Interviewer: The target is molybdopterin (MPT) converting factor, subunit 2, from Thermoplasmatales.

Target sequence: MIEFTNDKINKDKIIDSLRSGMAGAIVTFSGTVRSFDETSDNIRALYYEAYIDMAESIIRGIIDDAKSRYNIIDASVSQRLGIIPVGDESIYIAVSAPHRNDAFDACRFIIDRIKTEPPIWKKEIYNDSELWKSDFK

Starting minibinder: GFSEPEKLKQIIEFLNTYAGIEVEQIGDLVEVKESSIKTDSQRDLVKLLEELVKKQGLEFKIVN

Folding the sequences together gives this model.
């Protein structure tokens, strides 16, 4: 499943969808919004945009490539868009596999490629006045 | 937020760098080399690129 949502990511729903008698492991990655990065220490939120149809096509290709490289059963990617406050998840990835090494390797492979390949953009928001400034050009 | 021309430029850079699709923008024209389109996934990406280009009022061509 590939999902783009403006709502909080429903992690329990995603994990439940991956449960299987064939799965010996489920590995997940939660990308969470930090209050700092390499250039700033006062981030209040991130703003995410995407070209959704192209991003979905690219992520599907990444998942298919992961399936060709690792013995996995299924993978799910949920990307939150819009304004995401510090502490919330911006992305959630879940991978099920018969064995844990494949689940870990595929999860790492998927997140590393999602960070660079699909047309997903983020902007840092430091306080409400900075969000207002982007609207008052 | 990035402007629509800046987003298009970044998408073109991605397609050349990671998707194996040869794309060039020359003013108001976006060209894709037909020989670089080999897989169904690449064809889908080219169709999505065309939709984006035309939505911005630009021309789109697939060339030999």
């Amino acid at each position: 499943m590939i999902e783009f949502t403006n709502d909080k990511i429903n992690k329990d729903k995603i994990i439940d969808s991956l449960r299987s008698g064939m799965a010996g492991a489920i590995v997940t990655f939660s990308g969470t919004v930090r209050s700092f990065d390499e250039t700033s220490d006062n981030i209040r939120a991130l703003y995410y945009e995407a070209y959704i149809d192209m991003a979905e096509s690219i992520i599907r290709g990444i998942i298919d490539d992961a399936k060709s490289r690792y013995n996995i059963i299924d993978a799910s990617v949920s990307q939150r868009l819009g304004i995401i406050p510090v502490g919330d998840e911006s992305i959630y990835i879940a991978v099920s596999a018969p064995h844990r090494n494949d689940a870990f390797d595929a999860c790492r492979f998927i997140i590393d490629r999602i960070k660079t390949e699909p047309p997903i953009w983020k902007k840092e928001i430091y306080n409400d006045s900075e969000l207002w400034k982007s609207d008052f050009k | 937020g990035f402007s629509e021309p800046e987003k298009l430029k970044q998408i073109i850079e991605f397609l050349n760098t990671y998707a194996g699709i040869e794309v060039e923008q020359i003013g108001d024209l976006v060209e894709v080399k037909e020989s670089s389109i080999k897989t169904d996934s690449q064809r889908d990406l080219v169709k999505l690129l065309e939709e984006l280009v035309k939505k911005q009022g630009l021309e789109f061509k697939i060339v030999n």

All structures and binding effects here are computed, not measured.

The first candidate is Asp44→Glu in the binder's second helix, where aspartate only grazes target Ser57. Which direction does binding move?

Designer: Upward, in the prediction. Glutamate forms a hydrogen bond with Ser57, probably because its extra methylene brings the same acidic group within reach. This candidate becomes the incumbent, the design that the next replacement is made in and compared with.

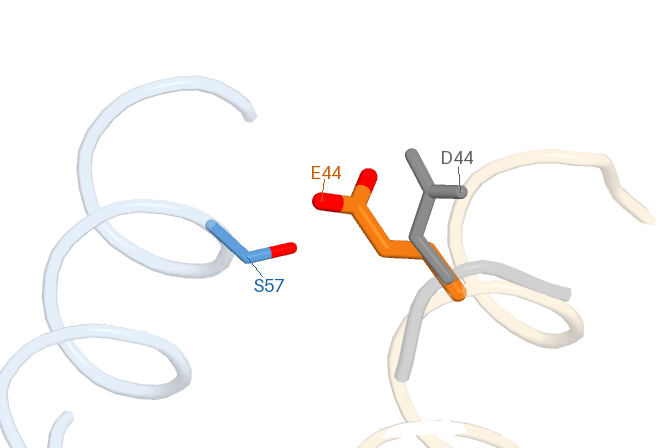
Asp44→Glu beside target Ser57, with the old side chain gray, the new one orange and target residues blue. Throughout, dashed lines are the polar contacts of just the one model drawn; only those that persist from model to model count as bonds in the text.

Interviewer: Ser41, on the same helix, has no lasting contact with the target. Is Ser41→Arg a help, a hindrance, or neither?

Designer: A predicted help. Arginine makes a salt bridge with target Asp64, hydrogen-bonds to the backbone of Ser57 and lies against Arg60 and Gly61. These gains seem to outweigh having Arg60's positive charge nearby. Arg41 joins Glu44 in the incumbent.

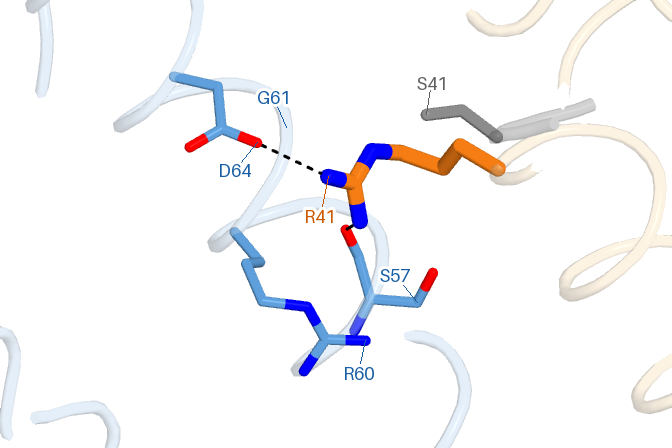
Ser41→Arg with target Ser57, Arg60, Gly61 and Asp64.

Interviewer: In the binder's first helix, Ile11 nestles against target Tyr51, Met54 and Trp121. Suppose Ile11→Gln is introduced. What happens?

Designer: Binding is expected to weaken sharply. Glutamine touches target Met54 and Pro119, but no longer the two aromatic residues. A polar amide is probably costly to bury on this hydrophobic patch without a hydrogen-bond partner. Ile11 stays.

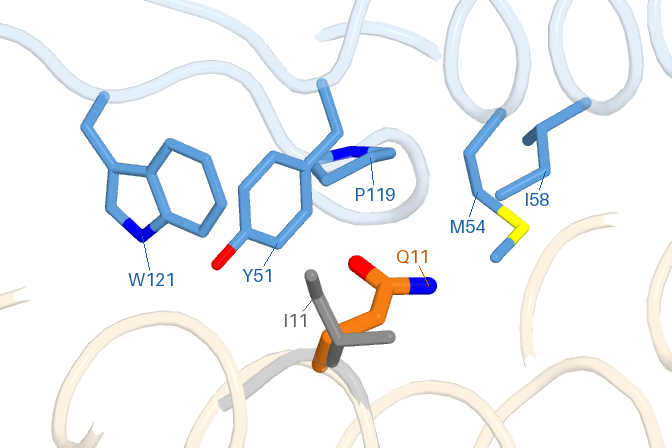
Ile11→Gln among target Tyr51, Met54, Ile58, Pro119 and Trp121.

Interviewer: Leu48, in the second helix, rests on target Asp53 and Met54 and has a backbone hydrogen bond to Tyr51. If we make Leu48→Val, do we lose affinity?

Designer: Yes, predicted affinity falls steeply. Valine still meets Asp53 and Met54, but the hydrogen bond disappears. Being shorter and branched near the backbone, it may both fit less snugly and suit a helix less well. We keep leucine.

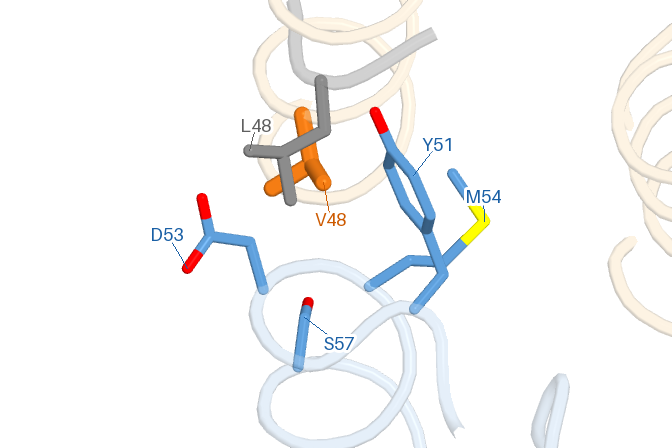
Leu48→Val with target Tyr51, Asp53, Met54 and Ser57.

Interviewer: Gln10, in the first helix, leans on target Trp121 and hydrogen-bonds to it. Would Gln10→Val, together with Leu48→Arg, hurt how the binder sticks?

Designer: Yes, the pair is predicted to hurt badly, and neither is kept. The binder cannot be placed reliably, so I can't describe new contacts. Valine's side chain cannot hydrogen-bond, and arginine would bring charge near target Met54, but the two effects can't be separated.

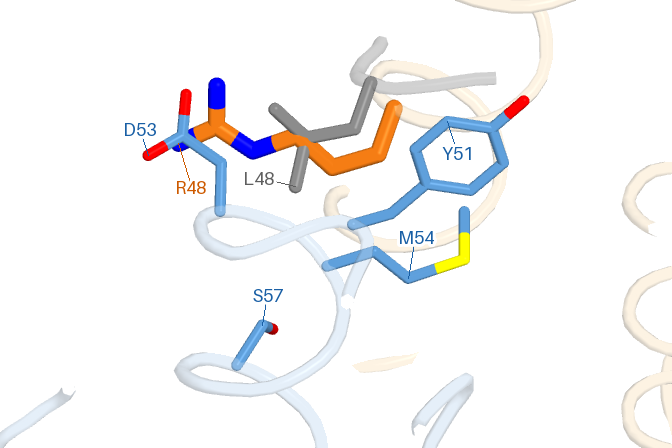
Leu48→Arg with target Tyr51, Asp53, Met54 and Ser57.

Interviewer: Further along the second helix, Leu52 sits against target Tyr51. Which way does binding go with Leu52→Glu?

Designer: Downward, as modelled. Glutamate still touches Tyr51, but a carboxylate is probably a poorer neighbor for that ring than a hydrocarbon side chain. The incumbent stands.

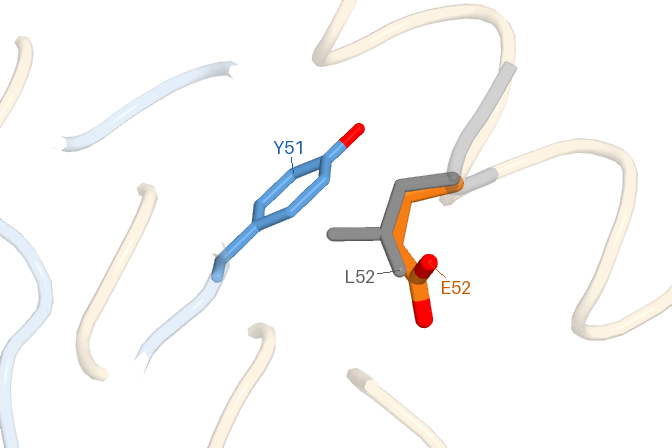
Leu52→Glu beside target Tyr51.

Interviewer: What is your verdict on Leu15→Met, where the first helix meets target Met54?

Designer: Neither help nor hindrance, by the prediction. Methionine keeps the Met54 contact while neighboring contacts shuffle, suggesting that either hydrophobic side chain serves here. Leu15 remains.

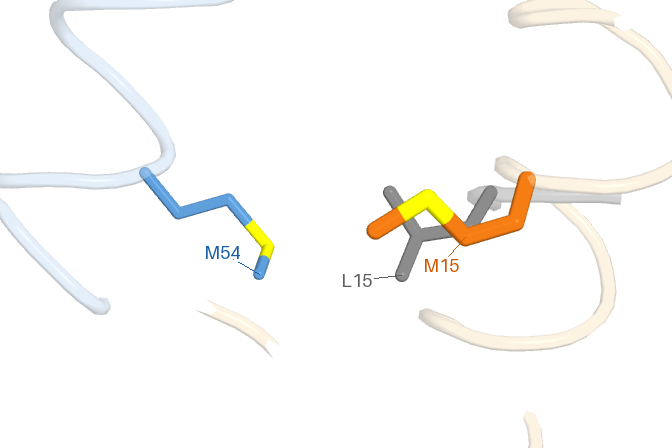
Leu15→Met beside target Met54.

Interviewer: Lys7, in the first helix, forms a salt bridge with target Glu49 and lies along Trp121. Suppose Lys7→Trp comes with Leu48→Asn, at the position facing target Asp53 and Met54. What happens to binding?

Designer: It is predicted to become far weaker, with no dependable arrangement of the complex. The pair removes both the charge for the salt bridge and a hydrophobic leucine. Either loss could matter, and neither replacement goes forward.

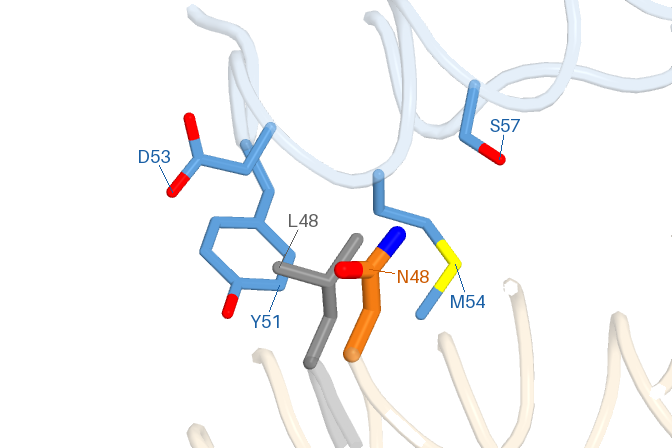
Leu48→Asn with target Tyr51, Asp53, Met54 and Ser57.

Interviewer: Leu45, in the second helix, presses against target Ile58. Does Leu45→Tyr cost us affinity?

Designer: Yes, computed affinity drops a long way. Tyrosine touches target Ser57 as well as Ile58, but its bulky ring may fit poorly between the helices. Touching more of the target need not mean fitting better, and Leu45 stays.

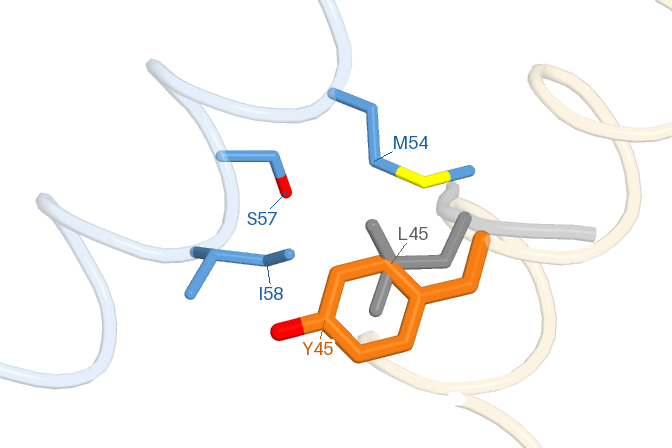
Leu45→Tyr with target Met54, Ser57 and Ile58.

Interviewer: Would Leu45→Met hurt, at that same contact with target Ile58?

Designer: Yes, it's predicted to hurt greatly, so leucine stays again. Methionine still reaches Ile58, and the contacts don't explain the drop. Taken with tyrosine, it suggests that leucine's particular shape matters.

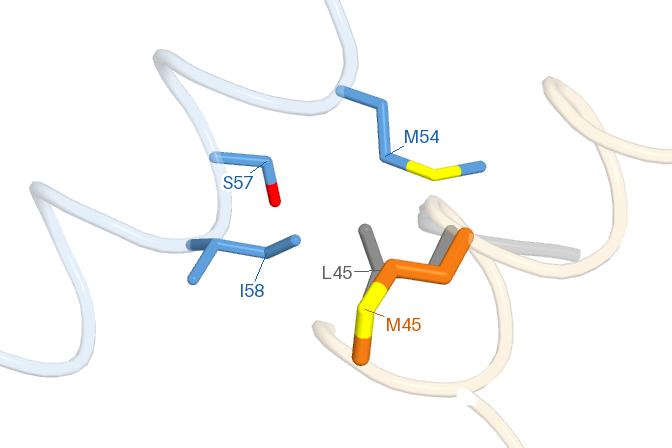
Leu45→Met with target Met54, Ser57 and Ile58.

Interviewer: The binder's Glu51, in the second helix, makes no persistent target contact. Where does Glu51→Tyr take binding?

Designer: Far downward, in the prediction. The new tyrosine doesn't settle on the target either. Contacts shift elsewhere, but much as they do with the harmless Leu15→Met, so the cause is unclear. The incumbent keeps Glu51.

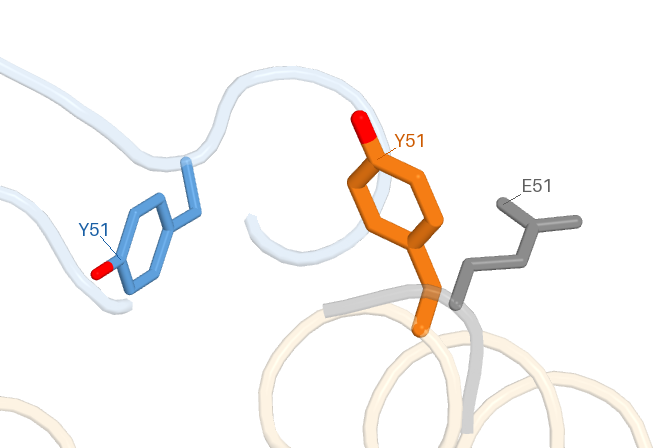
The binder's Glu51→Tyr, shown with the target's own Tyr51.

Interviewer: Gly1, in the binder's opening loop, just brushes target Glu49. How do you judge Gly1→Phe combined with Leu48→Gly, which removes the side chain facing target Asp53 and Met54?

Designer: A severe predicted hindrance, so both are dropped. Phe1 only skims target Lys123. Gly48 keeps the backbone hydrogen bond to target Tyr51 but loses the packing, and binder Glu51 comes close to the like-charged target Asp53. Losing leucine is a plausible cause, given the valine result, though this pair doesn't isolate it.

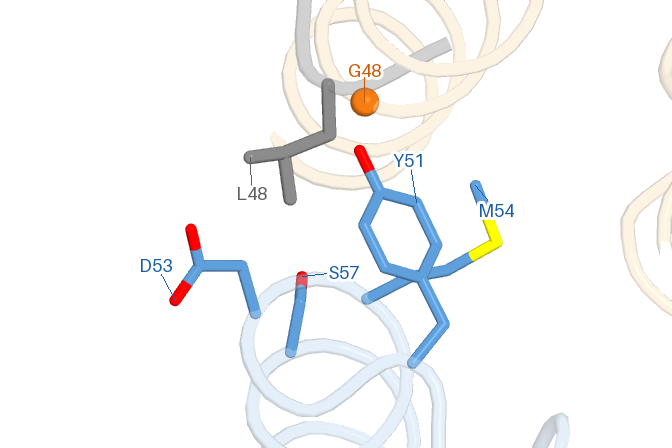
Leu48→Gly with target Tyr51, Asp53, Met54 and Ser57.

Interviewer: Phe14, in the first helix, lies against target Pro118 and Pro119. What happens if Phe14→Gln is introduced?

Designer: Binding is expected to improve. Glutamine hydrogen-bonds to the backbone of target Thr116, and binder Ile11 picks up Pro119, though some packing is lost elsewhere. This target loop's backbone seems to reward a polar partner more than its prolines reward a ring. Gln14 enters the incumbent.

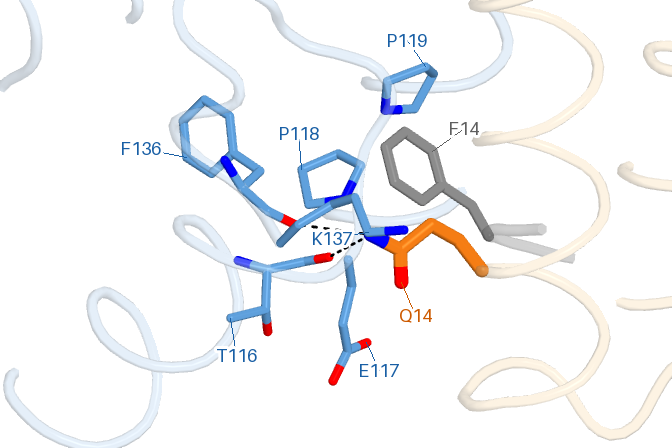
Phe14→Gln with target Thr116, Glu117, Pro118, Pro119, Phe136 and Lys137.

Interviewer: Back at binder Leu52, which touches target Tyr51, do we lose affinity with Leu52→Ile?

Designer: No, predicted affinity holds about level. Isoleucine keeps Tyr51 and adds target Met54. Set beside the glutamate result, this suggests that hydrophobic character matters more here than exact branching. With no clear gain, Leu52 stays.

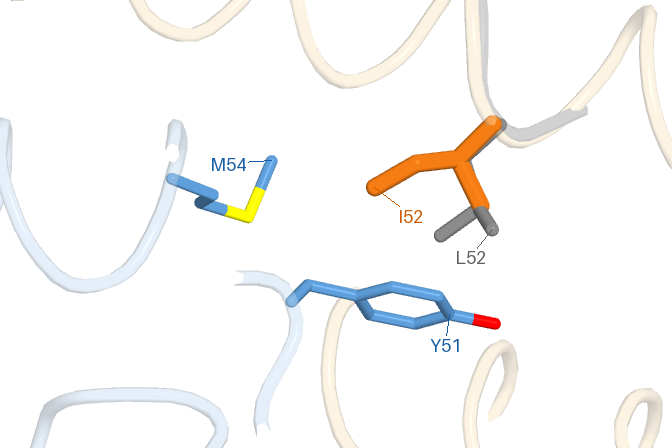
Leu52→Ile with target Tyr51 and Met54.

Interviewer: Phe2, in the opening loop, contacts target Trp121, Trp132, Lys133 and Ser134, while Ala19 in the first helix has no regular target partner. Would Phe2→Pro with Ala19→Gln hurt binding?

Designer: No, they're actually predicted to help, and both join the incumbent. Proline retains only Trp121, Gln19 lightly brushes target Ile58 and Glu117, and binder Tyr18 regains contact with target Thr116. Proline might stiffen the loop, or glutamine might suit the interface's edge, but the contacts offer no clear explanation and neither can take the credit alone.

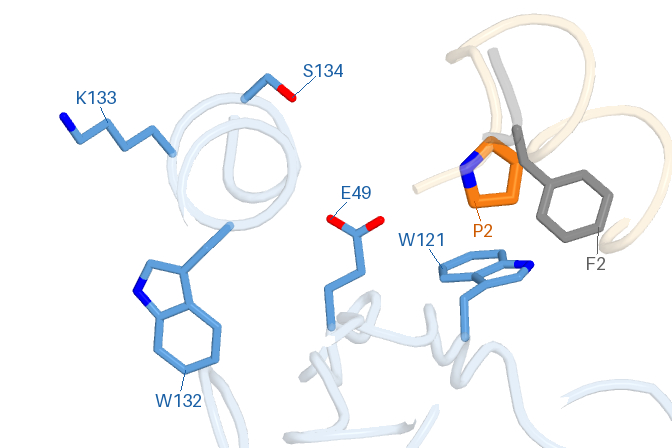
Phe2→Pro with target Glu49, Trp121, Trp132, Lys133 and Ser134.

Interviewer: Binder Gln14 hydrogen-bonds to the backbone of target Thr116. Which direction does binding move with Gln14→Ser?

Designer: It stays roughly flat, as computed. Serine bonds to the backbone of target Glu117 instead and touches Phe136, while binder Leu48 loses its hydrogen bond. Polar side chains of different lengths can apparently each find a partner on this loop. Gln14 is retained.

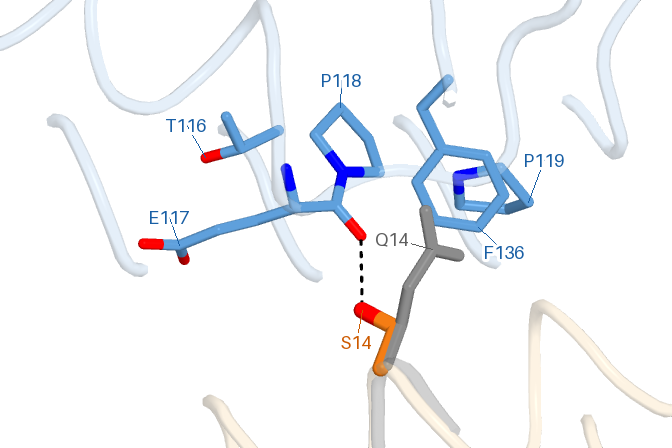
Gln14→Ser with target Thr116, Glu117, Pro118, Pro119 and Phe136.

Interviewer: Binder Lys7 pairs with target Glu49 and rests on Trp121. Is Lys7→Tyr a help, a hindrance, or neither?

Designer: Neither, really, in the prediction. Tyrosine trades the salt bridge for a hydrogen bond to Glu49 and still lies against Trp121, so it seems to cover both of lysine's roles. The incumbent keeps Lys7.

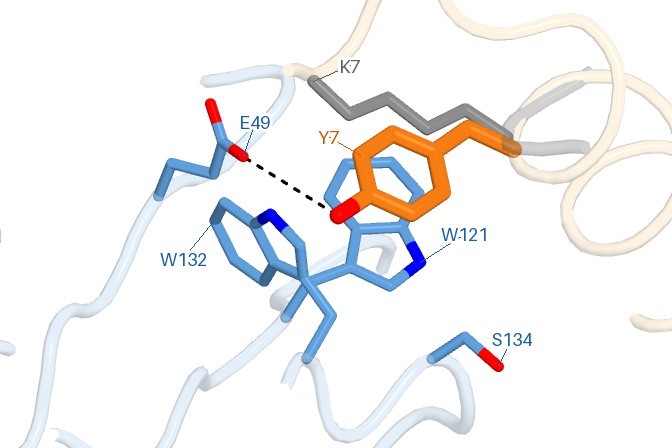
Lys7→Tyr with target Glu49, Trp121, Trp132 and Ser134.

Interviewer: Which design ranks best overall?

Designer: The one carrying Phe2→Pro, Phe14→Gln, Ala19→Gln, Ser41→Arg and Asp44→Glu. Its predicted binding is far better than the starting design's, and its interface is modelled with confidence.

Its sequence: GPSEPEKLKQIIEQLNTYQGIEVEQIGDLVEVKESSIKTDRQRELVKLLEELVKKQGLEFKIVN

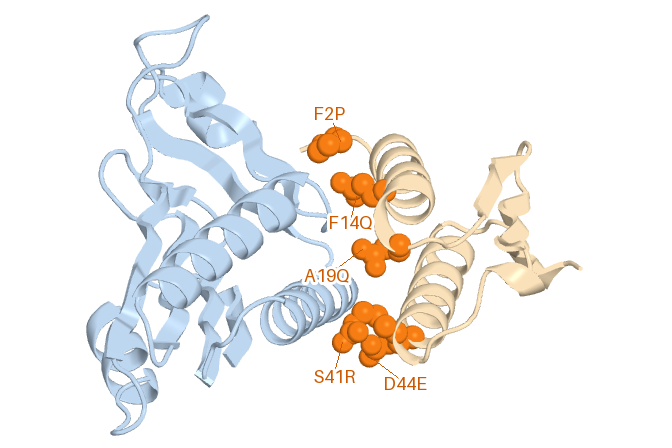
The whole final complex, with the target pale blue, the binder pale orange and side chains that differ from the start as orange spheres.

Interviewer: What does this target want from a binder?

Designer: The predictions favor a closely fitted hydrophobic center. That means Ile11 against target Met54, Pro119 and Trp121, Leu45 against target Ile58, and Leu48 against target Asp53 and Met54. There is more latitude at binder position 52, where leucine or isoleucine covers target Tyr51, and at 15, which takes leucine or methionine.

Around that center, they favor polar side chains that reach a partner: Arg41 for target Asp64 and the Ser57 backbone, Glu44 for target Ser57, and glutamine or serine at 14 for the backbone of target Thr116 or Glu117. Lysine or tyrosine at 7 engages target Glu49 and Trp121. The binder's Pro2 and Gln19 are supported only as a pair.

They disfavor glutamine at 11, glutamate at 52, and even the conservative-looking methionine at 45 or valine at 48. They also argue against tyrosine in place of binder Glu51, a reminder that a position with no lasting target contact is not necessarily free to change.